Side chains at the interface of a minibinder and NADH-quinone oxidoreductase subunit E

A phenylalanine stands out on a helix of our target, subunit E of NADH-quinone oxidoreductase from Buchnera aphidicola subsp. Acyrthosiphon pisum. Small and acidic residues precede it, while another part of the site offers a hydrophobic patch with charged neighbours.

The target sequence is: MQEISIKFKLTNEEINAIENQKKYYEDFRAISIEALKIVQKKRGWVSDQAIYAIAEILHINPSDVEGVATFYSQIFRKPVGRNIIRYCDSVVCFLTGYKRIQIALENYLKIKIGETTKDDRFTLLPVCCLGNCDKGPTIMINEDTYSVLTPESIPSLLESYK

The starting binder, 87 residues long, is: SIKTRNLMRMEIIIEWLIYKIKQSDKYTDKIIKKHNDKKNAKTKRRNYRRWLRRRLYIDLFRGLRWFKKRKNKVMIKFVKELIYLLQ

Co-folded model of the target and the binder:
């Protein structure tokens, strides 16, 4: 009953899909990544309770699942905004001046990396290499890729996203 | 000059490394505290730093392939030397 606290449970579909990943991978990190993706696809983000549920299924320490979720940037550990801004934080992107684009994004949005704007409009995430490092600073907004950015171009670019 | 630009590039790489190591240690400490996993703290910190080093090599080799496609001889030489120094 509702006066009894509702315990978090993964659905049978999620559990079966996670168990099936054990057949394809030997490495707990790879299995953990796929488990996190399965839960995120259904739920939109991965809660603390989901971390513990995954750890129980995989028979591993919850801190290891949390570590995978933390260092694998595609996993949302909080609800995300309507638009996802992904910027490259690889060393090669740093060599091409990407830090000033990150600063411009944070200043315009008034958030830090990993955060969501107060109006739930944007979430700012670092990602590994986007494959355009030699063409200058690159970001993705949702499925759209933008290259050769300057800090000055950021406000007008972001205004086009509701 | 090429020497001056390479010194600036090395400074950027050192800045990136310091930033990434601090971030890795900060996240690791938060995870250890959150899950009360103090007995594994030293091992987890070492493992995440090792994974960061492997990610750095992967990023440098990807960058090397891109610079080769563009025939950017200066960056090819710089990245090759950096990979060698990091081994």
């Amino acid at each position: 009953m509702q006066e009894i606290s509702i315990k978090f449970k993964l659905t049978n579909e999620e559990i079966n899909a996670i168990e099936n990943q054990k057949k394809y991978y030997e490495d707990f990190r790879a299995i953990s990544i796929e488990a996190l993706k399965i839960v995120q696809k259904k739920r939109g983000w991965v809660s603390d309770q989901a971390i513990y549920a995954i750890a129980e299924i995989l028979h591993i320490n919850p801190s290891d699942v949390e570590g995978v979720a933390t260092f694998y940037s595609q996993i949302f550990r909080k609800p995300v905004g309507r638009n996802i801004i992904r910027y490259c934080d690889s060393v090669v992107c740093f060599l091409t001046g990407y830090k000033r684009i990150q600063i411009a994004l944070e200043n315009y949005l008034k958030i830090k990396i990993g955060e969501t704007t107060k109006d739930d409009r944007f979430t700012l995430l670092p990602v590994c290499c986007l494959g355009n490092c030699d063409k200058g600073p690159t970001i993705m907004i949702n499925e759209d890729t933008y290259s050769v950015l300057t800090p000055e171009s950021i406000p007008s670019l972001l205004e086009s996203y509701k | 000059s090429i020497k001056t630009r390479n010194l600036m590039r090395m400074e950027i790489i050192i800045e990136w490394l310091i930033y990434k190591i601090k971030q890795s240690d900060k996240y690791t400490d938060k995870i250890i505290k959150k899950h009360n996993d103090k007995k594994n703290a030293k091992t987890k910190r070492r493992n995440y730093r090792r994974w960061l080093r492997r990610r750095l090599y992967i990023d440098l080799f990807r960058g090397l392939r891109w610079f080769k496609k563009r025939k950017n001889k200066v960056m090819i030489k710089f990245v090759k030397e950096l990979i060698y120094l990091l081994q």

That phenylalanine is target F71, and the patch comprises target V91, V92, F94 and L95. The binder meets both regions with its first two helices. All structures and binding outcomes here are computational estimates, and none has been measured. Each candidate makes substitutions in the running best binder, initially the starting design, and is compared with it.

We begin with K34->H in binder helix 1, and predicted affinity decreases. Lysine forms salt bridges with target D48 and E66, despite lying near the positive R77. The shorter, mostly neutral histidine manages only a hydrogen bond to D48, so weaker charge pairing is a likely cause.

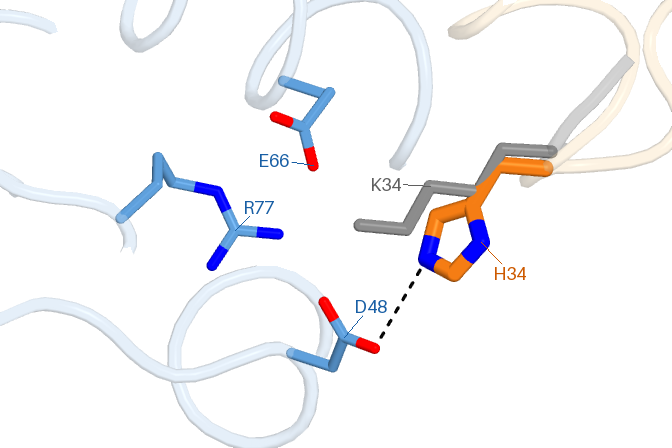
K34->H beside target D48, E66 and R77, with the old side chain gray, the new one orange and target residues blue. Throughout, dashed lines are the polar contacts of just the one model drawn; the text goes by what most predictions agree on, which may be fewer bonds.

With G63->V in helix 2, predicted affinity also decreases. Glycine only grazes target V92, whereas valine rests against target V91, which loses its contact with binder L56. The added bulk may disturb how the helix sits on the patch.

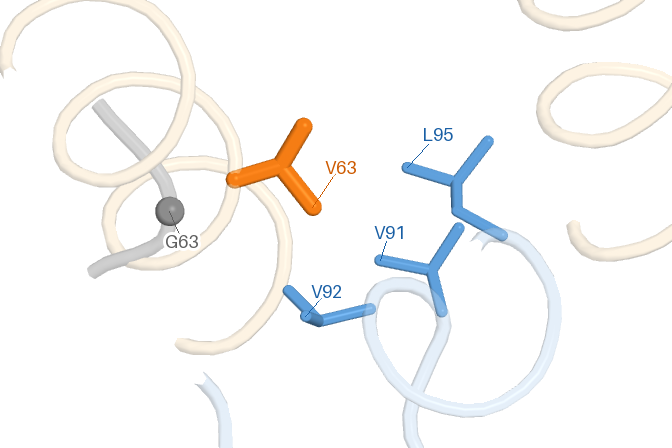
G63->V near target V91, V92 and L95, with the old binder laid onto the new pose.

Combining R9->Q and S24->N in helix 1 with R55->M in helix 2 increases predicted affinity. The substituted positions explain little: 9 still touches target L95, 24 still skims F71, and 55 gives up a marginal contact with C128. Elsewhere, binder Y19 gains a hydrogen bond to target D89 and packing against D89 and F94. No single substitution can take the credit, and all three are carried forward.

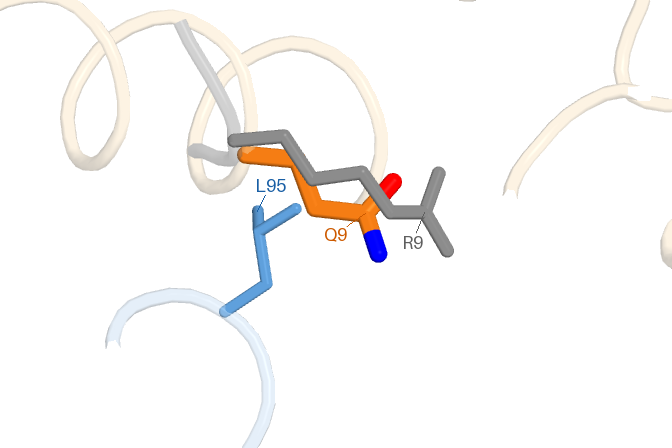
R9->Q beside target L95.

The next candidate carries W16->F and H35->N in helix 1, D37->Y in the following loop, and G63->F. Predicted affinity decreases sharply, and the binder cannot be placed reliably. Previously, W16 hydrogen-bonds to the backbone of target D89, H35 to target Y52 and E66, and D37 to target S63. Disturbing these anchors while enlarging position 63 plausibly costs too much, though the effects cannot be separated.

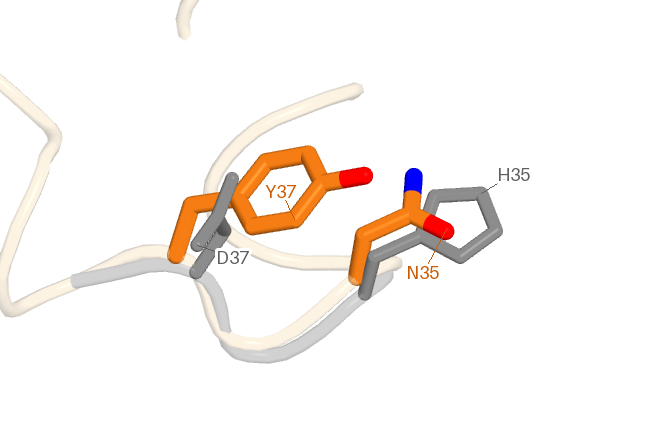
H35->N and D37->Y, with the old binder laid onto the new pose and no target residue near enough to draw.

For Q23->R, N24->Q, H35->Y and G63->L together, predicted affinity decreases. In helix 1, R23 gains a salt bridge to target D89 and Q24 reaches target F71, but Y35 lacks histidine's hydrogen bond to target Y52. L63 meets target V91 just as valine does, making bulk at 63 a suspect again.

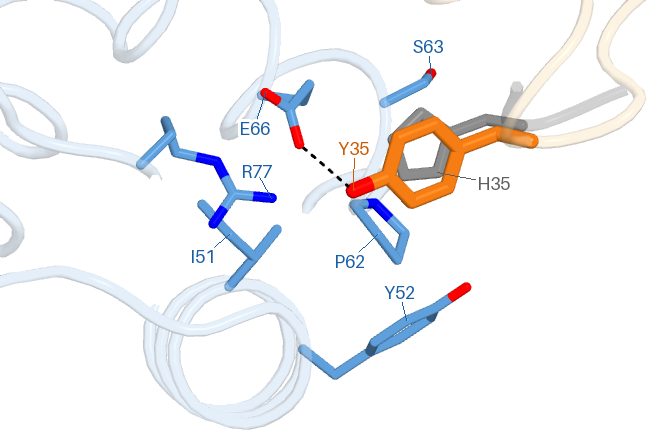
H35->Y among target I51, Y52, P62, S63, E66 and R77.

R53->I in helix 2 leaves predicted affinity essentially unchanged. Neither side chain keeps a contact with the target, which probably explains why removing the charge matters little. The running best retains arginine.

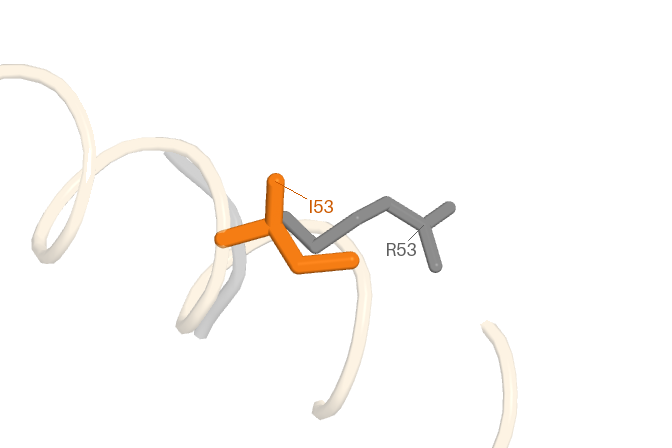
R53->I, with no target residue close enough to draw.

With K30->Y in helix 1, predicted affinity increases. Lysine has no lasting partner on the target, while tyrosine lies against target E66, and neighbouring binder I31 gains contact with target G67 and F71. The extra packing appears to outweigh the loss of binder K34's salt bridge to E66. This candidate becomes the running best.

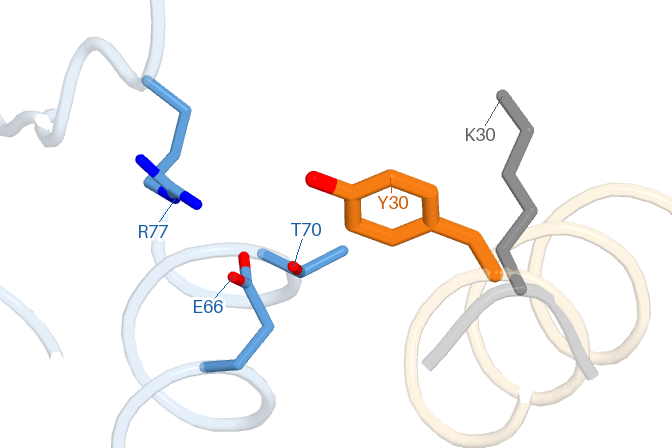
K30->Y near target E66, T70 and R77.

M8->R in helix 1, joined by Y48->F and W66->Y in helix 2, decreases predicted affinity. Position 8 stays off the interface, F48 adds target G67 to its contact with F71, and Y66 holds target V92, L95 and T96 but loses D134. Binder Y30 also leaves target E66. These losses may contribute, but we cannot assign them to one substitution.

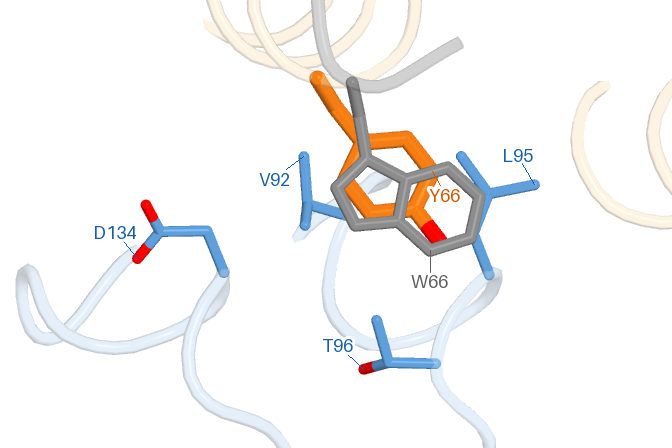
W66->Y beside target V92, L95, T96 and D134.

After I12->L in helix 1, predicted affinity holds about steady. Isoleucine touches target F94 and L95, and leucine only L95. A similarly sized hydrophobic side chain seems sufficient here, and I12 stays.

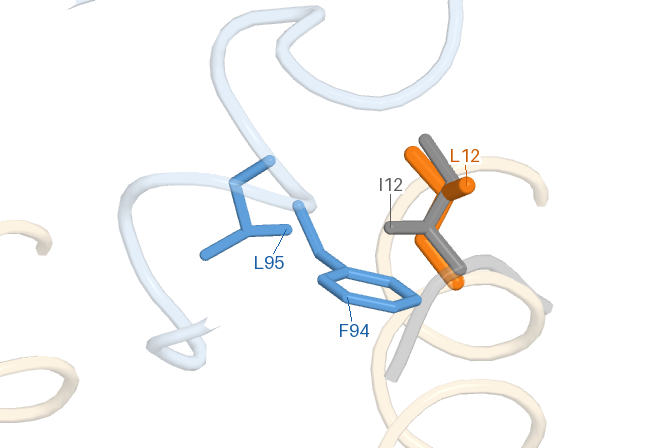
I12->L beside target F94 and L95.

Now take I2->S, Y27->K and I31->V in helix 1, together with Y48->F. Predicted affinity increases. Position 2 has no target partner before or after. K27 keeps contact with target T70 and replaces tyrosine's packing against F71 with a hydrogen bond to that residue's backbone. The smaller V31 retains target E66, G67 and T70 while releasing S63 and F71, and F48 covers G67 and F71. Binder Y30 shifts from target E66 to T70, and binder K34 regains its salt bridge to E66. The group seems to fit this target helix better, and all four substitutions enter the running best.

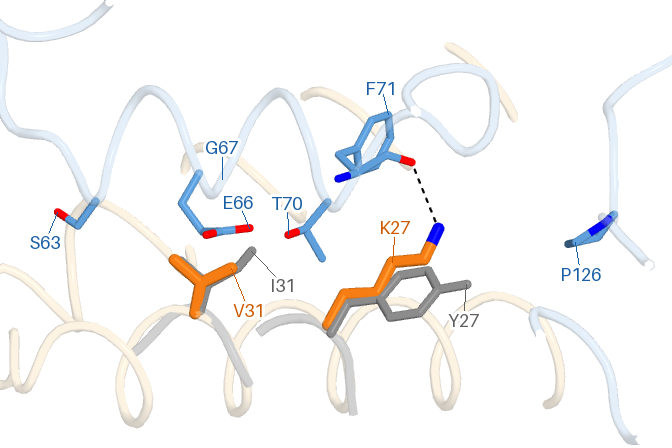
I31->V and Y27->K with target S63, E66, G67, T70, F71 and P126.

When V31->H is combined with N40->Y in the loop and M55->Y, predicted affinity decreases greatly. H31 touches only target S63, abandoning valine's seat on E66, G67 and T70. Y40 finds no stable partner. Methionine 55 by now contacts target F71 and C128, and tyrosine keeps only F71. A bulky polar ring at 31 may fit poorly, although this candidate does not isolate it.

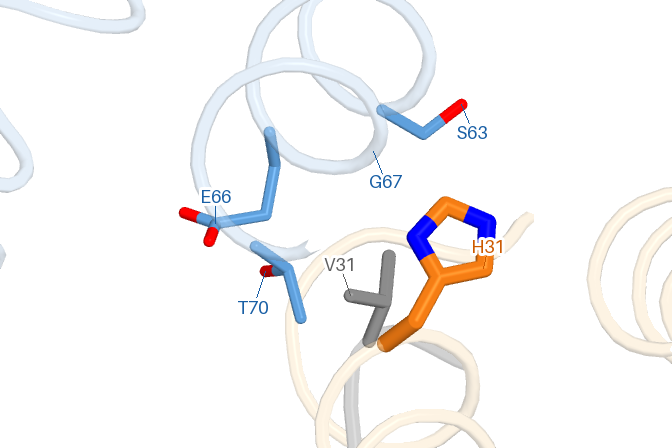
V31->H near target S63, E66, G67 and T70.

A candidate with H35->Y, W51->L in helix 2, and M75->L and E81->Y in helix 3 shows about the same predicted affinity. Y35 reproduces histidine's packing and its hydrogen bond to target E66. L51 keeps target R29 and F71 but gives up tryptophan's reach to F28 and V68. The helix 3 positions remain outside the interface, and none of these substitutions is kept.

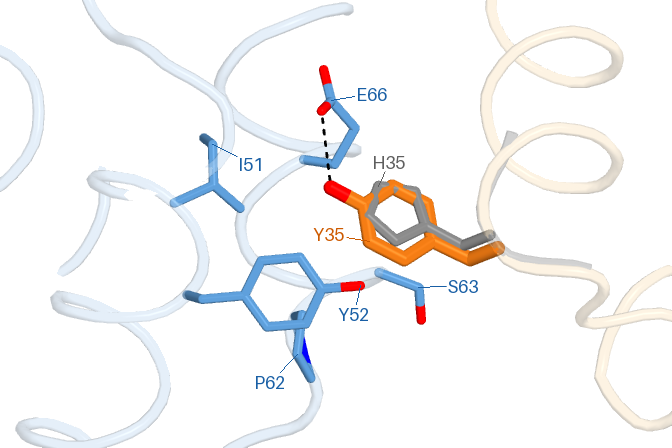
H35->Y among target I51, Y52, P62, S63 and E66.

H35->L and N40->S, with R54->E and R62->F in helix 2, make no appreciable difference to predicted affinity. E54 turns a like-charge encounter with target R29 into a salt bridge. However, L35 cannot hydrogen-bond to target E66, and it trades Y52 and P62 for M1. Position 40 stays peripheral and 62 stays against target C129. Gains and losses may cancel, and the running best stands.

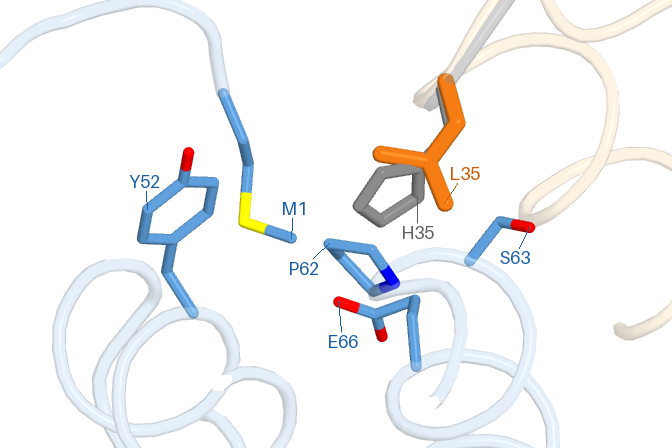
H35->L with target M1, Y52, P62, S63 and E66.

Tested alone, W51->L leaves predicted affinity roughly level. Leucine again preserves contact with target R29 and F71 while losing F28 and V68, suggesting that the full indole surface is dispensable. The running best keeps tryptophan.

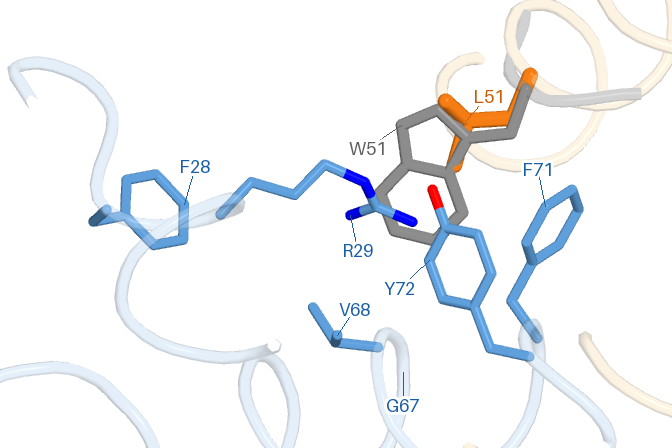
W51->L among target F28, R29, G67, V68, F71 and Y72.

K20->P in helix 1 brings a large decrease in predicted affinity. Lysine lies against target D89 and forms a salt bridge with it, whereas the proline variant has no dependable bound arrangement. Proline lacks both the charge and the backbone amide hydrogen that a helix uses, so it probably harms the helix as well as the contact.

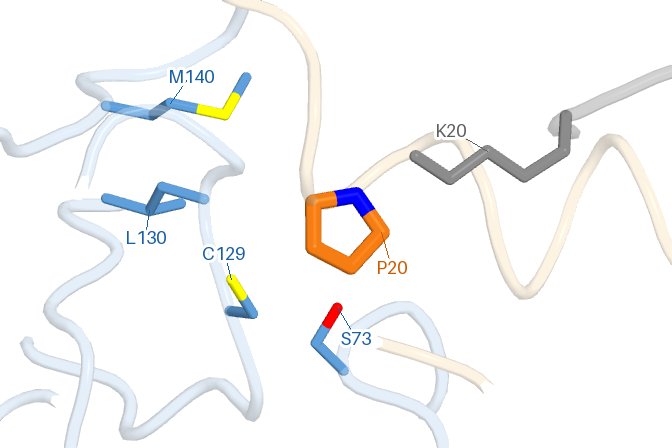
K20->P with target S73, C129, L130 and M140, the old binder laid onto the new pose.

With W66->Y by itself, predicted affinity is about unchanged. Tyrosine still covers target V92, L95 and T96, and losing tryptophan's contact with D134 seems to cost little in this background. This cautions against blaming it alone for the earlier decrease alongside M8->R and Y48->F. W66 is retained.

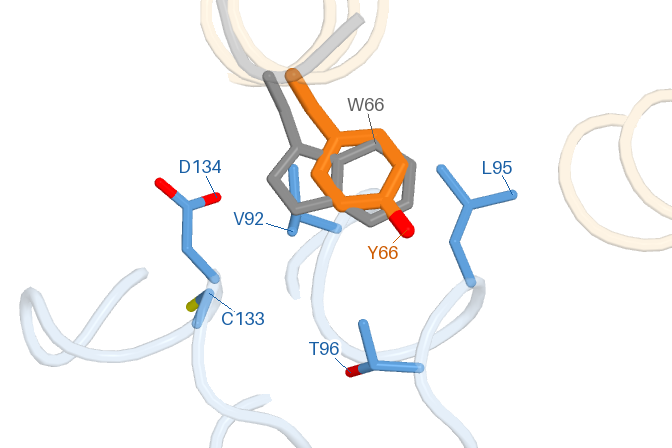
W66->Y with target V92, L95, T96, C133 and D134.

Substituting Y30->N decreases predicted affinity. Tyrosine leans on target T70, while the short, polar asparagine makes no sustained contact, and binder K27 loses its hydrogen bond to the backbone of target F71. Since lysine also fares worse than tyrosine here, the ring's broad packing surface is probably what helps.

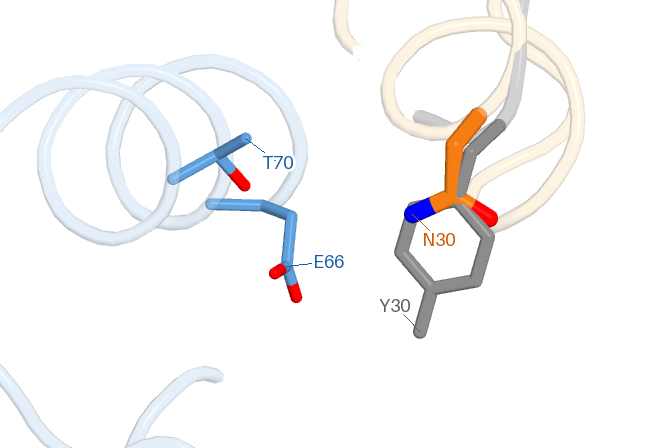
Y30->N beside target E66 and T70.

V31->I restores the starting residue, and predicted affinity decreases. Isoleucine touches more of the target, adding S63 and F71. Yet binder K27 loses its backbone hydrogen bond to target F71, and binder Y30 and W51 part from target T70 and F28, respectively. The extra carbon apparently displaces useful neighbours, so more contact at one position need not improve the whole interface.

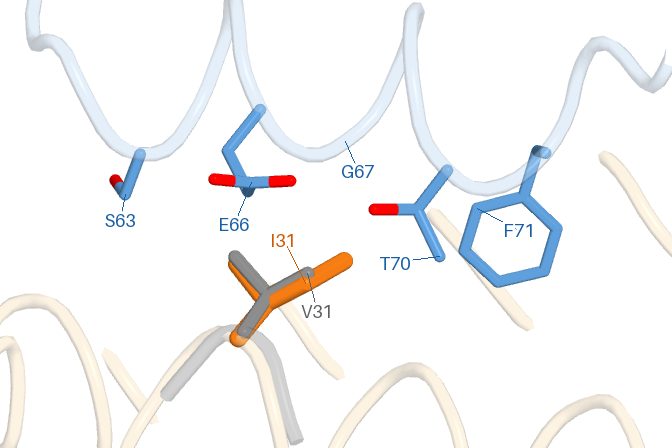
V31->I among target S63, E66, G67, T70 and F71.

The overall best design carries I2->S, R9->Q, S24->N, Y27->K, K30->Y, I31->V, Y48->F and R55->M. Its interface is confidently modelled, and its predicted affinity is far higher than that of the start.

Its sequence is: SSKTRNLMQMEIIIEWLIYKIKQNDKKTDYVIKKHNDKKNAKTKRRNFRRWLRRMLYIDLFRGLRWFKKRKNKVMIKFVKELIYLLQ

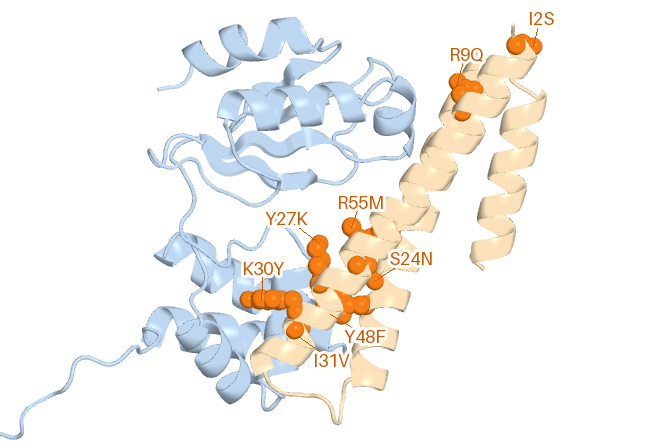
The whole final complex, with the target pale blue, the binder pale orange and side chains that differ from the start as orange spheres.

Along the target helix bearing F71, the predictions favor an aromatic ring at binder position 30 and a compact valine at 31, both supported by single substitutions. Binder K27 and F48 fit beside them, though their benefit appears only within a group. Around the target's acidic residues, the favored partners are lysine at 34 for D48 and E66, lysine at 20 for D89, and a hydrogen-bonding ring at 35 for E66, although leucine at 35 is tolerated in one combination.

On the hydrophobic patch, binder I12, I13, W16, Y19 and W66 carry much of the modelled packing. There is some latitude among hydrophobic side chains: leucine serves at 12, tyrosine at 66, and, back beside target F71, leucine at 51. The predictions argue against enlarging G63, placing anything bulkier than valine at 31, replacing Y30 with a short polar residue, removing the charge at 34, or putting proline at 20 in the middle of helix 1.